# Fitting a nanobody to ribosomal protein uS15

This site on small ribosomal subunit protein uS15 poses a mixed chemical problem: greasy helical surfaces lie beside acidic and basic side chains, so a binder must reconcile shape with charge. The effects on binding described here may be plausible, but they and the structures are computed, not measured.

Target: MPITKEEKQKVIQEFARFPGDTGSTEVQVALLTLRINRLSEHLKVHKKDHHSHRGLLMMVGQRRRLLRYLQREDPERYRALIEKLGIRG

Starting nanobody: QVQLVESGGGLVQAGGSLRLSCGASGTTLSSNVVGWYRQASGKQRELVASIAVLNNTKYADSVKGRFTISRDNAKNTVYLQMNSLKPEDTAVYYCKATPFRGVGKTIYWGQGTQVTVSS

The two are predicted to dock like this:
């Protein structure tokens, strides 16, 4: 289930707001989404991995908190991000 | 000079299957939100399925479990696999791409491919 350095860097570059951006809300949400998607696929095969299921729930909660923050601070950035990722706030 | 070209449409009997393809030039579909839309005669164009930049997918309720959207980045192509087709799936199917790189939000549409499902 590990995310490679190359995969992580590709997501950072795709969602960065400026060159060198590794920490904006968009980048953080995108990296969480990559991790959430990868773990969700893992759990389809390993249905009784309750530790990973708990981790998935924690990451979904974390992503939701970041999205609510972005929605309050900049609704236009929020809308663009959820559209680009195909997720709900 | 972005061009989207749909293919794979045709006439098929109810219960049959078709695979639609949307090939692109002038843009990299892996950096786009790509959607399949359809328009039946006399109706508004409606979303059928979409695939987002990190491959999250959405489906209209009327096609869930029957249609699957997918992406092949090596071929710069997005597919719509349509199974268990019904006469009400008859429509012109369009590919839409929304790139998220650069300034401004430009939407690209293909010219459409006809799908006709007979009973």
């Amino acid at each position: 289930m590990p995310i490679t350095k190359e995969e992580k860097q590709k997501v950072i570059q795709e969602f960065a707001r400026f060159p060198g951006d590794t920490g904006s809300t968009e980048v953080q949400v995108a990296l969480l989404t990559l991790r959430i998607n990868r773990l969700s696929e893992h759990l389809k095969v390993h249905k009784k991995d309750h530790h990973s299921h708990r981790g998935l729930l924690m990451m979904v909660g974390q992503r939701r908190r970041l999205l609510r923050y972005l929605q309050r601070e900049d609704p236009e950035r929020y809308r663009a991000l959820i559209e680009k990722l195909g997720i709900r706030g | 000079q972005v061009q989207l070209v749909e293919s794979g449409g045709g006439l098929v009997q109810a219960g049959g299957s078709l695979r639609l393809s949307c090939g692109a030039s002038g843009t990299t579909l892996s950096s786009n939100v790509v959607g399949w839309y359809r328009q039946a005669s006399g109706k508004q164009r409606e979303l059928v399925a979409s695939i987002a930049v990190l491959n999250n997918t959405k489906y209209a309720d009327s096609v869930k479990g029957r249609f699957t959207i997918s992406r092949d980045n090596a071929k710069n192509t997005v597919y719509l696999q349509m199974n268990s087709l019904k006469p009400e799936d008859t429509a012109v199917y369009y590919c839409k791409a929304t790139p998220f790189r650069g300034v401004g939000k430009t939407i690209y549409w293909g010219q459409g491919t006809q799908v006709t499902v007979s009973s």

Numbering runs sequentially along each chain, not by an antibody scheme. Each step is compared with the current lead, initially the starting nanobody. Mutated residues are always the binder's, and the partners they touch are the target's.

## CDR2 and the neighbouring loops

Q: The binder's Ala52 rests on Leu85, Lys58 grazes Gly86, and Val103 has no steady partner. What follows from A52G, K58N and V103T?

A: The pair is much less likely to bind, by the model, and no reliable arrangement emerges. Glycine may remove support against Leu85 and loosen CDR2.

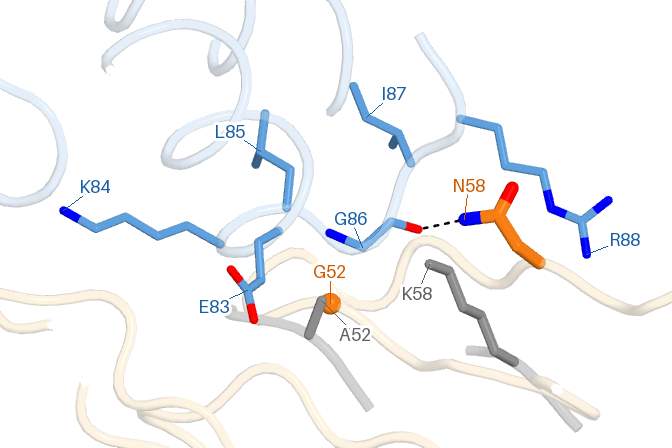
A52G and K58N near target Leu85 and Gly86, with old side chains gray, new ones orange and target residues blue. Dashes in these pictures mark polar contacts in a single prediction; only those that persist from model to model count as bonds in the text.

Q: Ser31 hydrogen-bonds to Glu14, while Asn56 bonds to Asn37 and lies against Gly86. How do S31K, N56S and K58Q fare?

A: They are expected to reduce affinity sharply, leaving the binder's placement uncertain. Serine may be too short to reach Asn37.

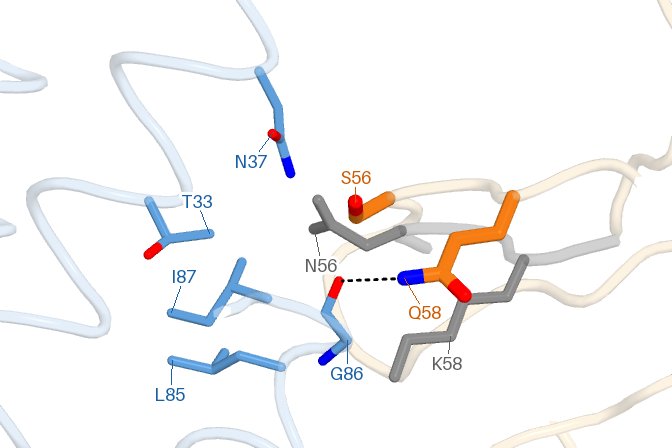
N56S and K58Q near target Asn37 and Gly86.

Q: Val53 touches Glu14, Phe15 and Lys84, bonding backbone to backbone with the last; Phe100 covers Glu83 and Lys84. What about A52L, V53L and F100H?

A: Severe destabilization is predicted, with no dependable geometry. Two larger neighbours could crowd CDR2, though histidine may also contribute.

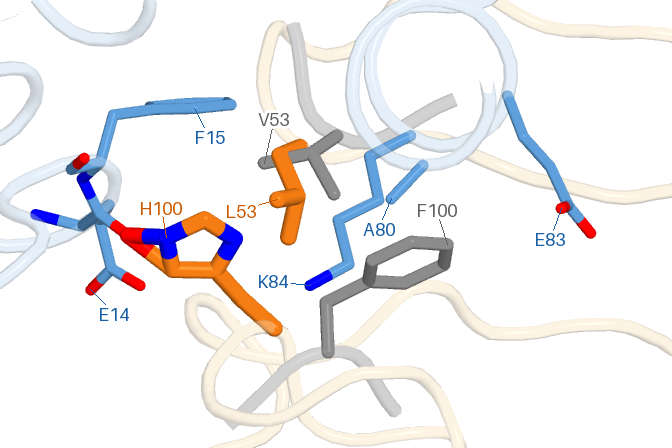
F100H and V53L near target Phe15, Glu83 and Lys84.

Q: Leu54 nestles among Phe15, Ala30, Thr33 and Leu85, its backbone bonded to Asn37. Arg101 and Lys105 form salt bridges with Glu14 and Glu83, respectively. What do L54M, R101K and K105G do?

A: They are expected to reduce affinity. Met54 reaches Leu34 but loses Ala30 and Asn37. Lys101 touches Glu14 and bonds to the Gln13 backbone, while Gly105 touches nothing steadily. Both salt bridges disappear, which may add to the cost.

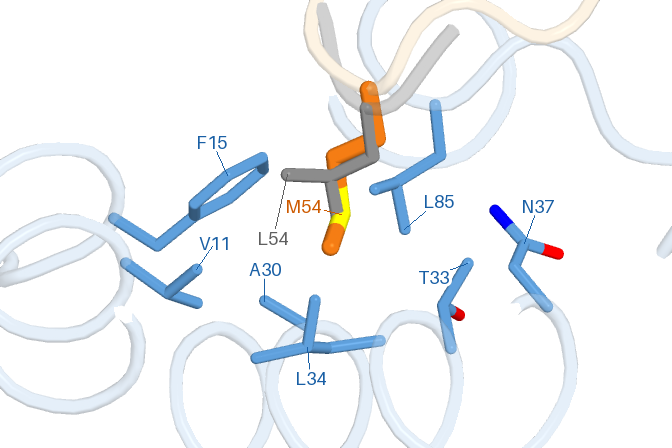
L54M among target Phe15, Ala30, Thr33, Leu34 and Leu85.

Q: Val53 and Leu54 both lean on Phe15. What happens with the polar pair V53D and L54N?

A: The mutations are predicted to destabilize the complex. The binder shifts: Asp53 pairs with Lys84, and Asn54 bonds to Glu14 and the Lys84 backbone. These polar links apparently cannot repay the lost packing on Phe15 and Leu85.

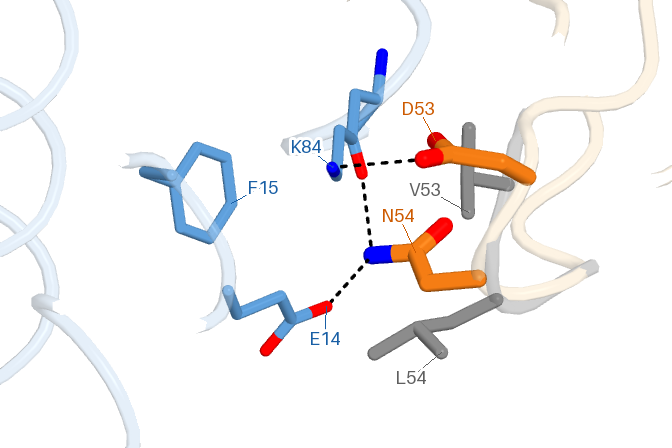
L54N and V53D near target Glu14, Phe15 and Lys84, with the old binder laid onto the new pose.

## Glu14, Gly86 and the surrounding surface

Q: Ser31 bonds to Glu14, and Lys58 only brushes Gly86. What comes of S31R and K58N?

A: They are expected to enhance affinity greatly, and this becomes the current lead. Arg31 forms a salt bridge with Glu14, Asn58 bonds to the Gly86 backbone, and the binder's Val103 settles onto Glu76, Arg77 and Ala80. The gain may be shared among these contacts. K58N also appeared in step 1, so it is tolerable in other company.

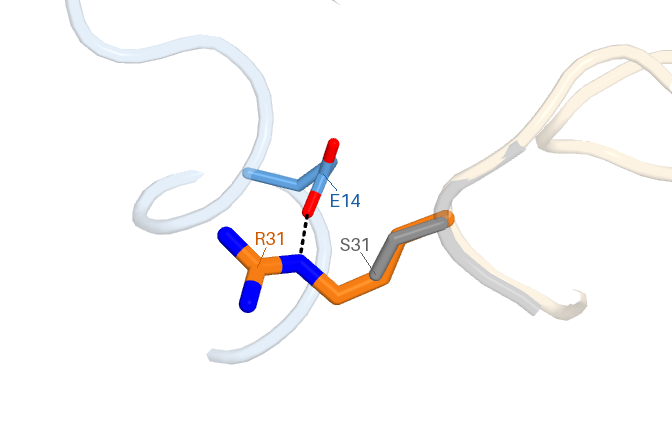
S31R beside target Glu14.

Q: Pro99 and Gly104 lack steady partners, while Val103 now lies on Glu76, Arg77 and Ala80. How do P99R, V103T and G104S compare?

A: The trio is predicted to stabilize the complex and is carried forward. Arg99 bridges to Glu14, plausibly helping despite the like charge of target Lys84 nearby. Thr103 keeps valine's contacts, Ser104 makes none, and the binder's Lys105 loses packing against Glu83 but retains its salt bridge.

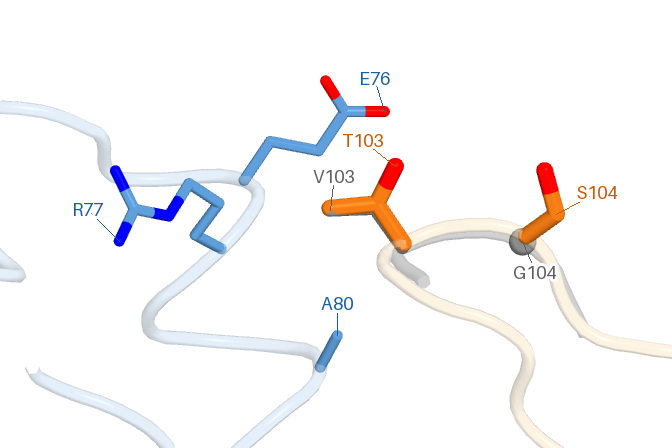
V103T and G104S near target Glu76, Arg77 and Ala80.

Q: Arg31 pairs with Glu14, Ala52 touches Leu85, and Lys105 pairs with Glu83. What results from R31T, A52I and K105Y?

A: Binding becomes far less likely, by the model, and no trustworthy placement is found. Two positive charges go, and isoleucine may overfill alanine's space.

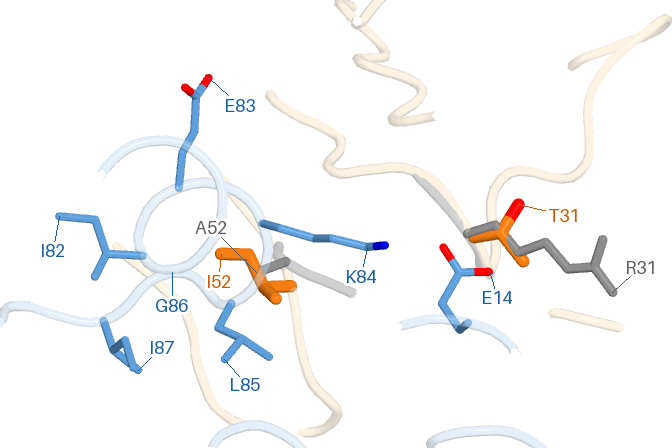
A52I and R31T near target Glu14 and Leu85, with the variant laid onto the earlier pose.

Q: Arg31 holds Glu14, Asn58 bonds to Gly86, and Thr103 touches Glu76, Arg77 and Ala80. What if R31S, N58K and T103V restore the original residues?

A: Predicted affinity is about the same, and the current lead stays. Ser31 bonds to Glu14, Lys58 rests on Gly86, and Val103 misses Ala80. The binder's Arg99 also loses its salt bridge, so the contacts do not explain the tie.

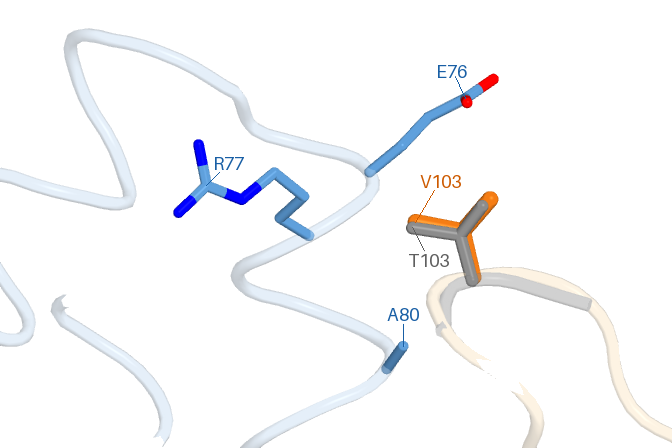
T103V near target Glu76, Arg77 and Ala80.

Q: Arg31 pairs with Glu14, whereas Asn55 and Ser104 have no steady partners. What about R31S, N55G and S104G?

A: Little change in stability is predicted, so none is kept. Neither glycine makes contact, and serine's hydrogen bond to Glu14 may suffice with the binder's Arg99 present.

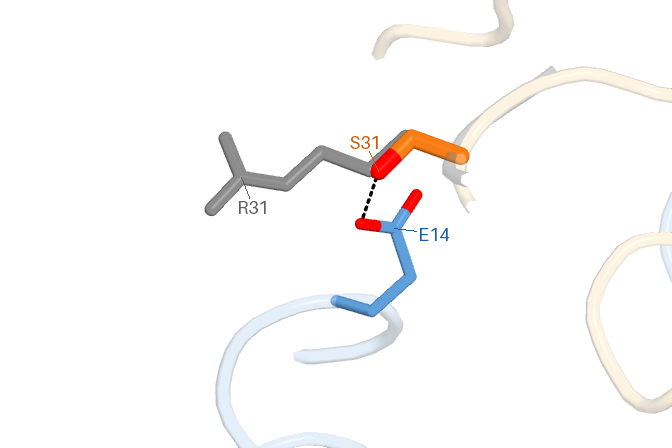
R31S beside target Glu14.

Q: Ser30 makes no steady contact, and Asn58 bonds to the Gly86 backbone. How do S30N and N58D fare?

A: Binding is about as likely, by the model, and the current lead stands. Neither new residue engages the target, suggesting the Gly86 bond is dispensable here.

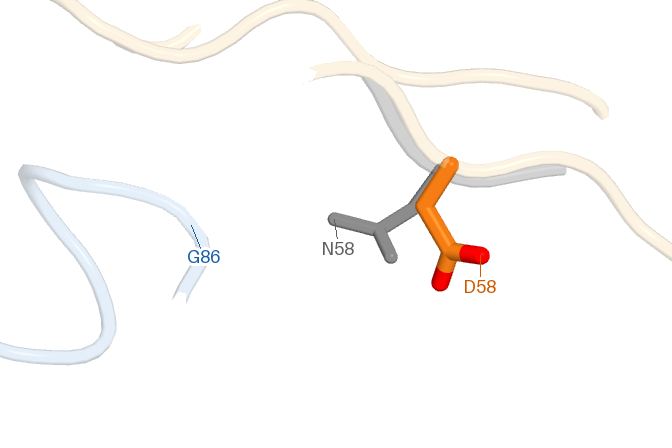
N58D beside target Gly86.

## The Lys84 helix and the Phe15 patch

Q: Phe100 covers Ala80, Glu83 and Lys84; Asn55 and, by now, Arg101 lack steady partners. What follows from N55G, F100L and R101E?

A: They are expected to enhance affinity, giving a new current lead. Leu100 keeps those contacts and adds a backbone hydrogen bond to Lys84, perhaps because it lets the loop sit closer. Gly55 and Glu101 make no steady contact, but indirect contributions remain possible.

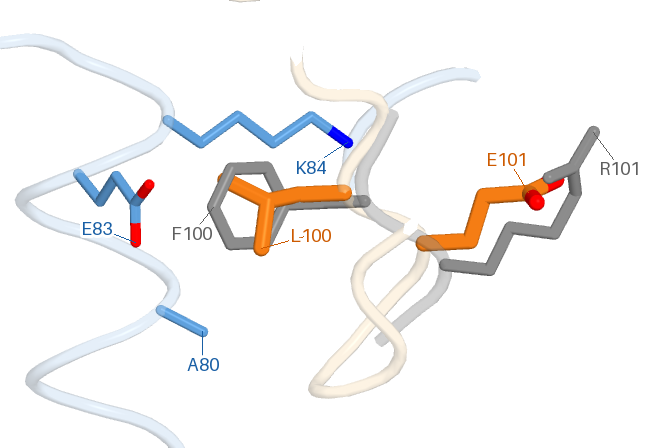
F100L and R101E near target Ala80, Glu83 and Lys84.

Q: Arg31 pairs with Glu14, and Asn56 bonds to Asn37. What do R31E and N56S do?

A: Destabilization is predicted. Glu31 sets a negative charge against Glu14, and Ser56 loses Asn37, merely skimming Leu85 and Gly86. Either could be costly.

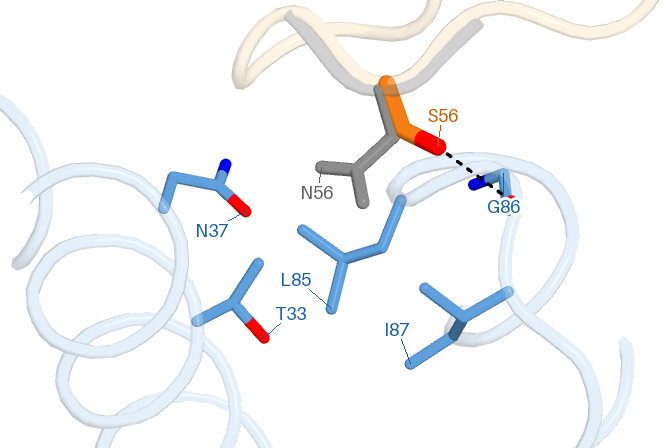
N56S near target Asn37, Leu85 and Gly86.

Q: Arg99 bridges to Glu14, Leu100 covers Ala80, Glu83 and Lys84, and Thr103 touches Glu76 and Arg77. How do R99K, L100Y and T103Y compare?

A: This variant is less likely to bind, by the model. Tyr100 adds a hydrogen bond to Glu83, but Lys99 loses Glu14 and Tyr103 loses Glu76. Lysine may lack the reach of arginine.

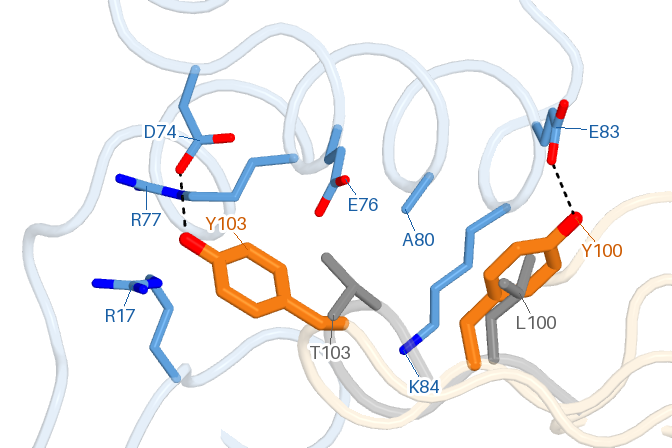
L100Y and T103Y near target Arg77, Ala80, Glu83 and Lys84.

Q: Ala52 touches Leu85, Val53 meets Phe15 and Lys84, and Thr103 lies on Glu76 and Arg77. What comes of A52D, V53Y and T103D?

A: A steep drop in affinity is expected, and the arrangement is unresolved. Charge beside Leu85 and a bulky ring in valine's place are plausible causes.

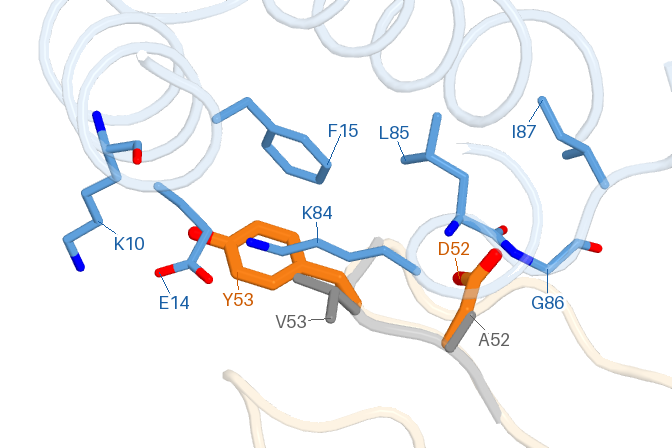
V53Y and A52D near target Phe15, Lys84 and Leu85, with the variant laid onto the earlier pose.

Q: Val53 and Leu54 share Phe15, while Asn58 bonds to Gly86. What about V53I, L54R and N58L?

A: They are predicted to destabilize the complex greatly, leaving no credible placement. Arginine's charge probably suits leucine's greasy pocket poorly.

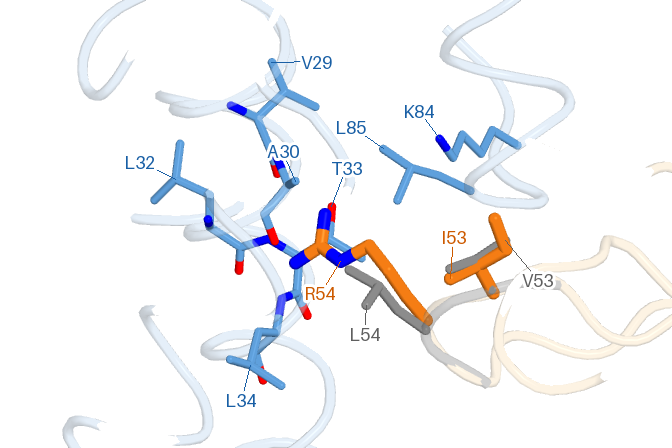
L54R and V53I near target Ala30, Thr33 and Leu85, with the variant laid onto the earlier pose.

Q: Arg31 holds Glu14, Leu100 spans Ala80, Glu83 and Lys84, and Thr103 meets Glu76 and Arg77. What results from R31E, L100V and T103F?

A: They are expected to reduce affinity substantially. Glu31 again faces Glu14, the shorter Val100 loses Ala80, and Phe103 finds no new partner. Repulsion and thinner packing may compound each other.

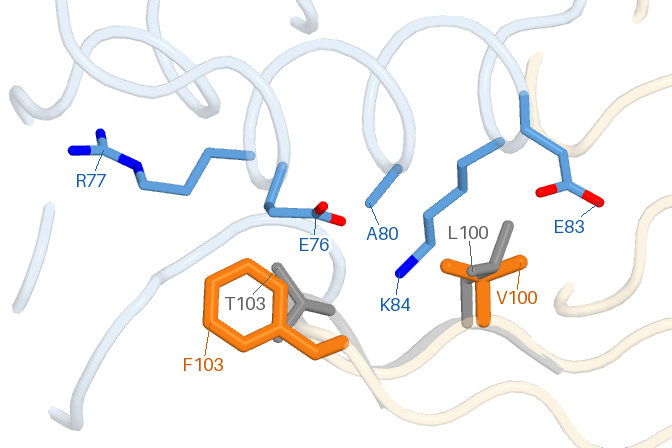
L100V and T103F near target Glu76, Arg77, Ala80 and Lys84.

Q: Leu54 fills the pocket by Phe15, Leu100 lies along Lys84, and Gly102 grazes Ala80. How do L54T, L100S and G102K fare?

A: The model makes binding much less likely and offers no firm structure. Shrinking both leucines to polar residues probably strips away nonpolar contact.

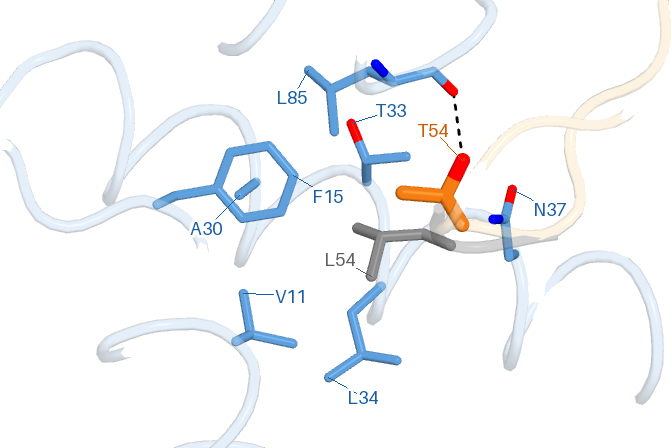
L54T among target Phe15, Ala30, Thr33 and Leu85.

## What the target wants

The best design comes from step 12 and carries S31R, N55G, K58N, P99R, F100L, R101E, V103T and G104S. Its interface is confidently modelled, and its predicted affinity is far above that of the start.

Final nanobody: QVQLVESGGGLVQAGGSLRLSCGASGTTLSRNVVGWYRQASGKQRELVASIAVLGNTNYADSVKGRFTISRDNAKNTVYLQMNSLKPEDTAVYYCKATRLEGTSKTIYWGQGTQVTVSS

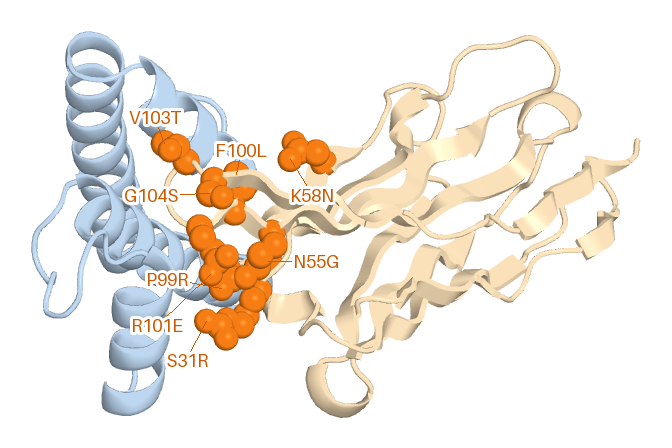
The final complex, target pale blue and binder pale orange, with side chains that differ from the start as orange spheres.

The predictions favor a compact, nonpolar CDR2 core: the binder's Ala52 against Leu85, Val53 against Phe15 and Lys84, and Leu54 among Phe15, Ala30, Thr33 and Leu85, with Asn56 bonding to Asn37. Every variant altering these positions fares worse, although mutations always come in groups, so individual blame is uncertain.

Around that core, they favor arginine at binder positions 31 and 99 facing Glu14, though serine can serve at 31. Leu100 suits the surface of Ala80, Glu83 and Lys84, Lys105 pairs with Glu83, and threonine or valine at 103 covers Glu76 and Arg77. Binder positions 30, 55, 58 and 104 appear more forgiving.

The modelled results argue against negative charge facing Glu14, extra bulk at binder positions 52 and 53, and small or polar replacements for either interface leucine.